# Reshaping a nanobody against a bacterial NADH pyrophosphatase

Let's begin with an aspartate. It sits in a loop of our target, a bacterial NADH pyrophosphatase, where it hydrogen-bonds to the starting nanobody. Around it lie glycines, a tyrosine, a cysteine and a methionine.

Here is the target: MEKFKIIPAVYLTVIKDNKILLSLRSNTGYCDGMYSFIAGHVESNESVTCAMSREAKEEAAIQIDPKNLKVLLTMHRKTPNSDWVDFFLKADSIKGVFKNMEPKKCKELKFFDLNNLPQNIVPNVLRAIECIQKEISFVEFGW

And here is the starting binder: EVQLVESGGGLVQAGGSLRLSCVASGINLEDYHMAWYRQPPGNERDWVATIFGKITAYADSVKGRFTVSRDNAKNTLYLQMNSLEPEDTATYYCWDDDFEIWGQGTLVTVSS

Folding the sequences together gives this model.
């Protein structure tokens, strides 16, 4: 008897001086041409914080000790073919300077003013920004 | 069953125009992230354009020349391709991000 499975994903929330870091997706096969966070799937035998640290290094050349990561928002997200648990994390301490390490899959890695966000933000990410600003820690999306 | 069927490909001279269509069944296109991809002969599949609601986005190589649009009454996605170049030669695919399904593709050949 197989149990129902949910896909865990991690998203890095970086807010500095009232600006938020966004990544413009290109050639990824999902929401290409739209802004998202530095993000990825949690892999087999990998904790949420280790997955976030790995994705931050792979996508942006920054180092984050998993112990310095805290979850701001957990999102239970439904899509037509899958259910997701999205963990939106912040880091208390980051080493390095953000650098676009995947230029084929990320057209731009840029800080945007929280009061002037681009119109083309991936919907679950836009909802997450709203929740985080209101200090909401859990949300259901797409139900 | 969700299906996407592309049409409108063919042979066109450089500088010419074509309009590709993607008819969907089993879903309402307006509710989902839809995209066009293309695969040049012997190459990987590349993103071309995305539409979700009123939001559209384009790859740099086609921006200003291609326009993605949707007719919700006909449940059809369009790609208007203007000022075609030989480098636009490819099989063009309609893609639904949310259902993760492809159409069968339609071949566009742009000749000098």
């Amino acid at each position: 008897m197989e149990k129902f499975k949910i896909i865990p994903a991690v998203y890095l929330t970086v807010i500095k001086d009232n600006k938020i870091l966004l990544s413009l997706r290109s050639n990824t096969g999902y929401c290409d041409g739209m802004y998202s966070f530095i993000a990825g799937h949690v892999e087999s035998n990998e904790s949420v914080t280790c997955a976030m640290s790995r994705e931050a290094k792979e996508e942006a050349a920054i180092q984050i000790d998993p112990k310095n990561l805290k979850v701001l928002l957990t999102m239970h997200r439904k899509t037509p073919n899958s259910d997701w648990v999205d963990f939106f994390l912040k880091a208390d301490s980051i080493k390095g300077v953000f650098k676009n390490m995947e230029p084929k899959k990320c057209k731009e890695l840029k800080f945007f003013d929280l009061n002037n966000l681009p119109q083309n933000i991936v919907p679950n990410v836009l909802r997450a920004i709203e929740c985080i600003q209101k200090e909401i820690s859990f949300v259901e999306f797409g139900w | 069953e969700v299906q996407l069927v592309e049409s409108g490909g063919g042979l066109v001279q450089a500088g010419g125009s074509l309009r590709l269509s993607c008819v969907a069944s089993g879903i309402n296109l307006e509710d989902y992230h839809m995209a066009w991809y293309r695969q040049p002969p012997g190459n990987e599949r590349d993103w071309v354009a995305t539409i979700f609601g009123k939001i559209t986005a384009y790859a740099d190589s086609v921006k200003g020349r291609f326009t993605v649009s949707r007719d919700n009454a006909k449940n059809t996605l369009y790609l208007q391709m203007n000022s075609l170049e030989p480098e636009d030669t490819a099989t063009y695919y309609c893609w639904d991000d949310d259902f993760e399904i492809w159409g069968q593709g339609t071949l566009v050949t742009v000749s000098s």

Every structure and outcome here is computed, and none has been checked by experiment. Numbering runs sequentially along each chain rather than following an antibody scheme. Mutations are always in the binder, and each candidate is built on, and compared with, the best design so far, the current lead.

## A to L at position 57

According to the prediction, A to L at position 57 makes the binder far worse at holding the target. This CDR2 alanine rests against target G33. Leucine keeps that contact and reaches target N120, but binder I55 loses N120 and binder H33 loses target C31. The longer side chain may crowd the interface.

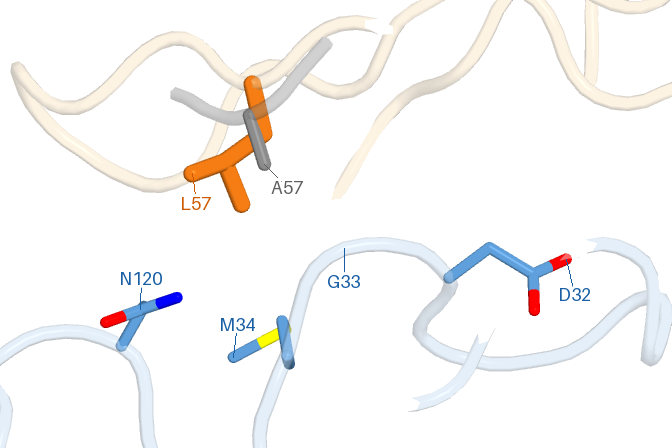
A to L at position 57 beside target G33 and N120, with the old side chain gray, the new one orange and target residues blue. Dashes in these pictures mark polar contacts in a single prediction; some don't hold up in repeat predictions, and the text doesn't count them.

## D to N at position 97, D to F at 98

Should D to N at position 97 and D to F at 98 be adopted, the target is expected to be held more weakly. In CDR3, asparagine preserves the hydrogen bond to the target's C31 backbone, and phenylalanine still meets target P80. Binder W95, however, loses its bond to the backbone of target G29. We cannot blame either mutation separately.

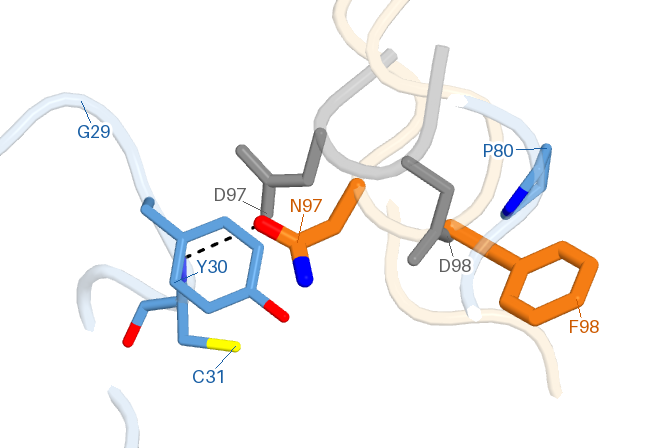
D to N at position 97 and D to F at 98, with target Y30, C31 and P80.

## W to M at position 95

Per the model, W to M at position 95 probably impairs recognition severely. The tryptophan hydrogen-bonds to the backbone of target G29, whereas methionine only grazes G29 and Y30. A flexible chain presumably cannot replace the broad, rigid ring beside this loop.

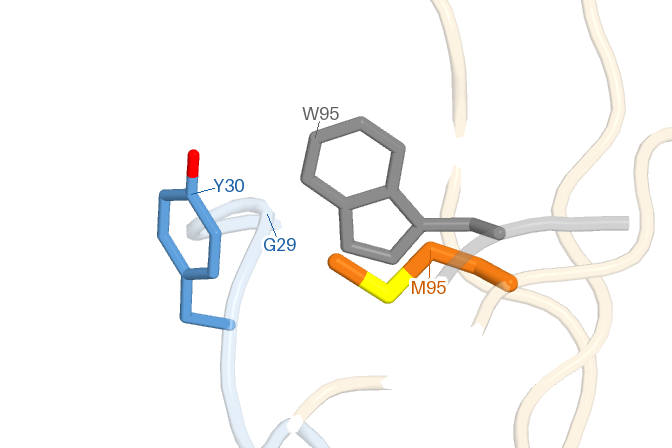
W to M at position 95, near target G29 and Y30.

## F to E at position 99

For F to E at position 99, the computed verdict is probably a neutral change. Phenylalanine lies against target P80 and bonds through its backbone to target N81; glutamate merely brushes P80. But neighboring binder E100 picks up both partners, which may compensate. The lead stays unchanged.

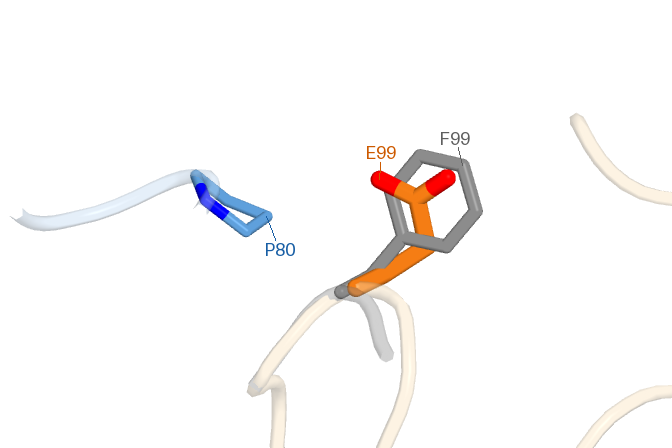
F to E at position 99 near target P80, with the old binder laid onto the new pose.

## D to H at position 97, D to L at 98

The prediction is that D to H at position 97 with D to L at 98 makes the binder much worse at holding the target. Histidine touches target C31 but gives up aspartate's bond to that backbone and its contact with target Y30. Leucine scarcely reaches target P80. Together, they seem to loosen CDR3 from both target loops.

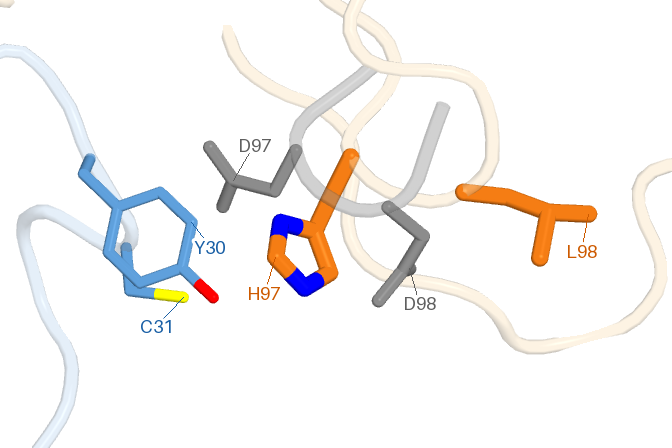
D to H at position 97 and D to L at 98, with target Y30 and C31 and the old binder overlaid on the new pose.

## T to R at position 50

Adopt T to R at position 50, and the modelled hold becomes far weaker. This CDR2 threonine hydrogen-bonds to the backbone of target D32, our opening aspartate. With arginine, the binder cannot be placed reliably, so we have no new contacts to read. Plausibly, there is no room for so long a side chain.

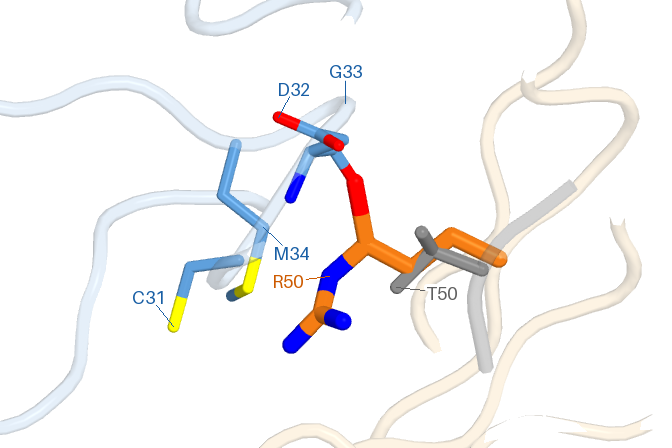
T to R at position 50, beside target C31, D32, G33 and M34.

## F to Y at position 52, A to V at 57, D to W at 98, F to Y at 99

In the model, combining F to Y at position 52, A to V at 57, D to W at 98 and F to Y at 99 probably enhances recognition. The ring at 52 trades target P123 for M34 and N120, while valine stays against target G33. Tryptophan covers target T79 as well as P80, and Y99 keeps phenylalanine's contacts.

Broader packing may explain the gain, even though binder W95 loses its bond to target G29. This candidate becomes the current lead, carrying all four mutations forward.

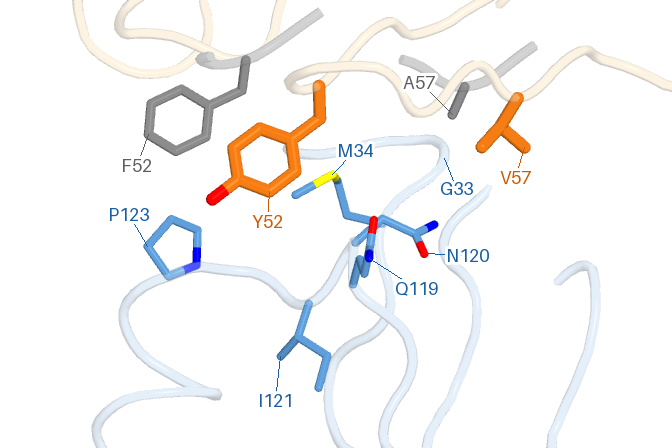
F to Y at position 52 and A to V at 57, with target G33, M34, N120 and P123.

## T to N at position 50, Y to V at 99

For T to N at position 50 with Y to V at 99, the forecast is probably a far worse binder. In the lead, T50 bonds to the target's D32 backbone and Y99 leans on target P80. This candidate has no dependable pose, so contacts cannot tell us which mutation is responsible.

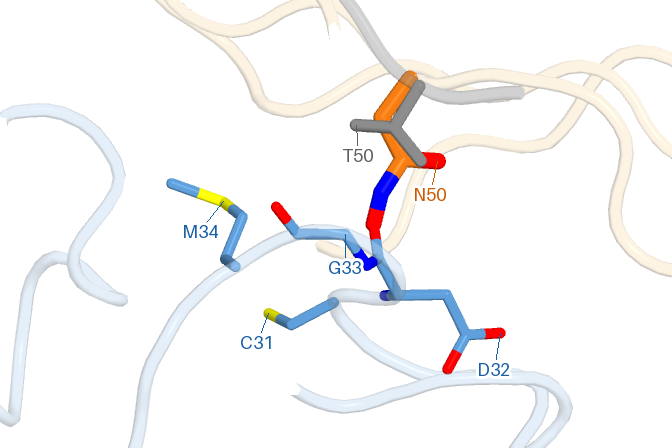
T to N at position 50, near target D32 and G33.

## Y to F at position 52, Y to N at 58, D to W at 97, Y to W at 99

According to the prediction, Y to F at position 52, Y to N at 58, D to W at 97 and Y to W at 99 together worsen the binder's hold. Contacts at 52 and 58 are unchanged. W97 bonds to target Y30 instead of the C31 backbone and reaches target P123. Meanwhile, W99 only skims target P80 and N81, and binder W98 loses target T79. Perhaps consecutive tryptophans are too bulky to settle together.

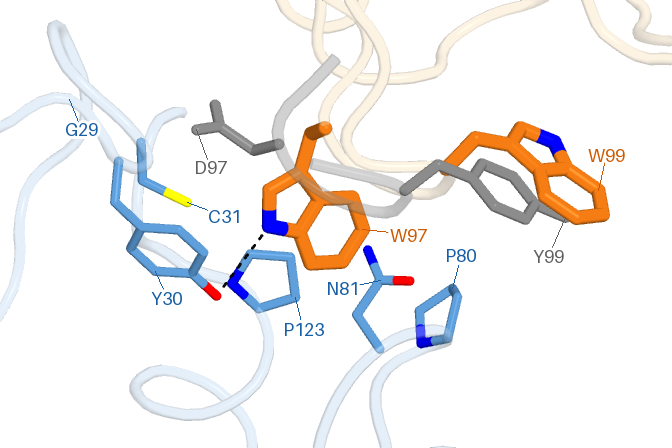
D to W at position 97 and Y to W at 99, with target Y30, C31, P80, N81 and P123.

## G to R at position 53, I to V at 55

Should G to R at position 53 and I to V at 55 be adopted, the target is predicted to be held more tightly. Glycine has no steady contact, and arginine just grazes target Q119. Valine meets target Q119 and N120, as isoleucine does. These contacts don't explain the gain, but both mutations join the lead.

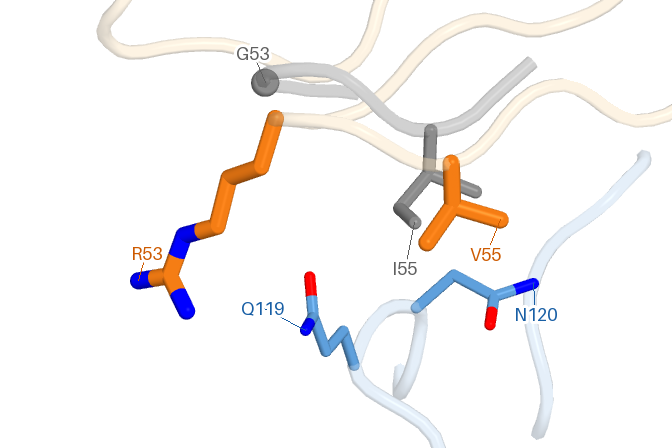
G to R at position 53 and I to V at 55, beside target Q119 and N120.

## H to I at position 33

Per the model, H to I at position 33 probably improves recognition. In CDR1, histidine touches target C31 and M34; isoleucine retains only M34, and some contacts elsewhere disappear too. A nonpolar side chain may simply suit methionine better than a polar ring does. We carry this mutation forward.

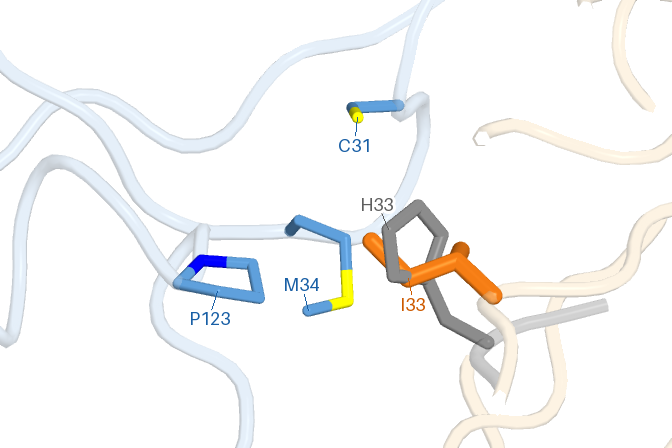
H to I at position 33, with target C31, M34 and P123.

## T to Q at position 50, V to T at 55, V to D at 57, E to K at 100

T to Q at position 50, V to T at 55, V to D at 57 and E to K at 100 draw this prediction: probably a much worse binder. The original residues meet target D32, Q119 with N120, G33 and Y30, respectively. Their replacements yield no trustworthy pose. That recurs whenever T50 is replaced, although burying a charge at 57 could also be costly.

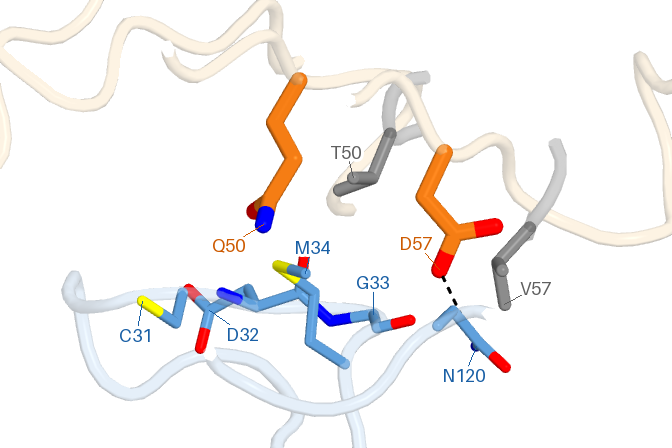
T to Q at position 50 and V to D at 57, near target D32, G33 and N120.

## W to D at position 98

Reverting W to D at position 98 is predicted to make the binder worse at holding the target. Aspartate keeps target P80 but loses T79. Here we isolate a member of the earlier group of four, and can infer that tryptophan's wide face contributes by spanning both residues.

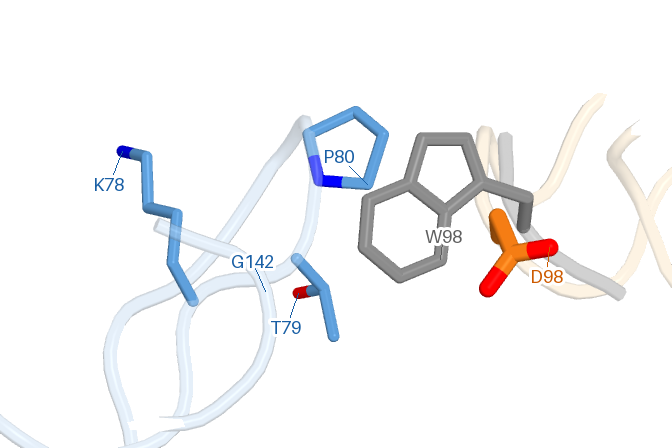
W to D at position 98, beside target T79 and P80.

## V to Y at position 57

Should we adopt V to Y at position 57, the computed hold will be far weaker. Valine nestles against target G33, which tyrosine hardly touches. Binder W47 loses target S26, while binder I33 and Y52 gain target P123. As with leucine, excess bulk seems to shift the fit.

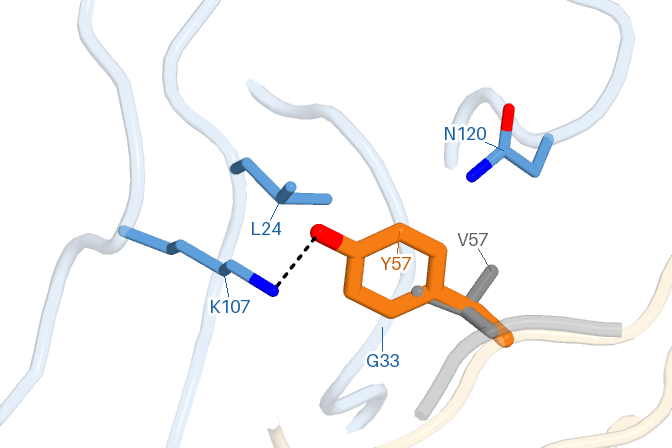
V to Y at position 57, with target L24, G33, K107 and N120.

## V to G at position 57

The model suggests that V to G at position 57 probably impairs recognition. With no side chain, steady contact with target G33 vanishes. Binder Y58 gains a backbone bond to target K107, but binder K63 brings a like charge near that lysine. Position 57 apparently needs some bulk, though not much.

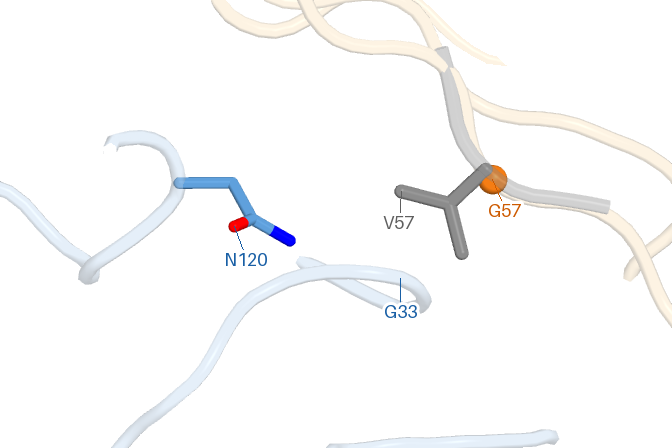
V to G at position 57, near target G33 and N120.

## Y to I at position 52, D to G at 97

For Y to I at position 52 with D to G at 97, the modelled result is probably a far poorer binder. Isoleucine meets target N120 instead of M34, glycine forfeits aspartate's faint contact with target Y30 and C31, and binder W98 loses target T79. Losing the ring or making CDR3 more flexible could each contribute.

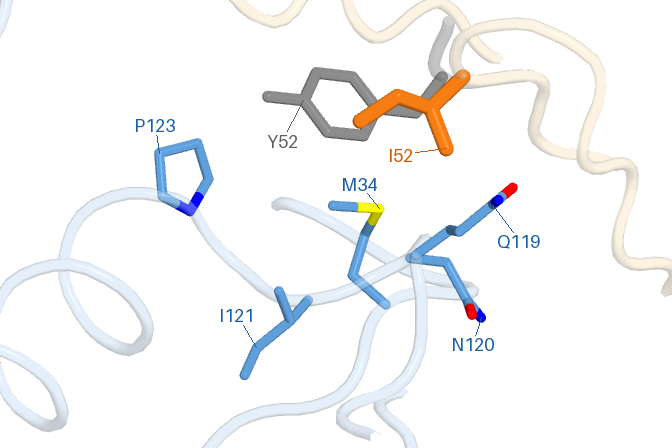
Y to I at position 52, with target M34, N120 and P123.

## The resulting design

Our best design is the lead that emerges from H to I at position 33. It also carries Y52, R53, V55, V57, W98 and Y99. Its interface is confidently modelled, and it is predicted to bind far better than the start.

Here is its sequence: EVQLVESGGGLVQAGGSLRLSCVASGINLEDYIMAWYRQPPGNERDWVATIYRKVTVYADSVKGRFTVSRDNAKNTLYLQMNSLEPEDTATYYCWDDWYEIWGQGTLVTVSS

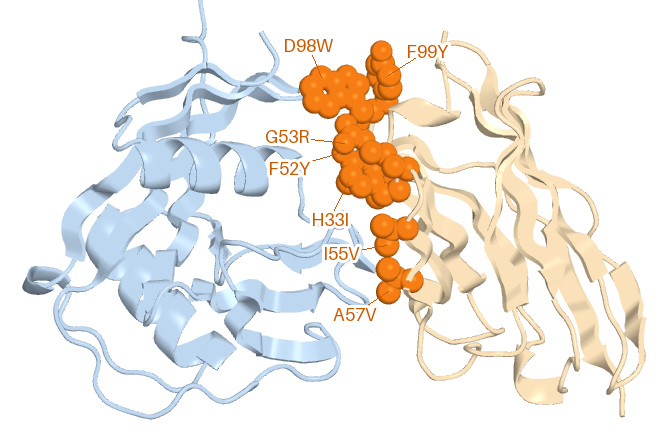
The whole final complex, with the target pale blue, the binder pale orange and side chains that differ from the start as orange spheres.

## What this target wants

The predictions favor a close fit around target D32, supplied by framework Y37 and W47 and by compact, hydrogen-bonding T50. Binder W95 lays its large ring against target Y30 and C31, and binder D60 forms a salt bridge with target K107. Positions 37, 47 and 60 are never varied, so their importance is inferred from contacts alone.

They also favor a small nonpolar side chain at 57 against target G33, isoleucine at 33 against target M34, and tryptophan at 98 across target T79 and P80. Tyrosine at 52, the R53 and V55 pair, and keeping D97 have support only from combined mutations. Position 99 tolerates glutamate, at least in the starting design.

Finally, the predictions argue against lengthening T50, trading away the tryptophans at 95 and 98, and either overfilling or emptying position 57.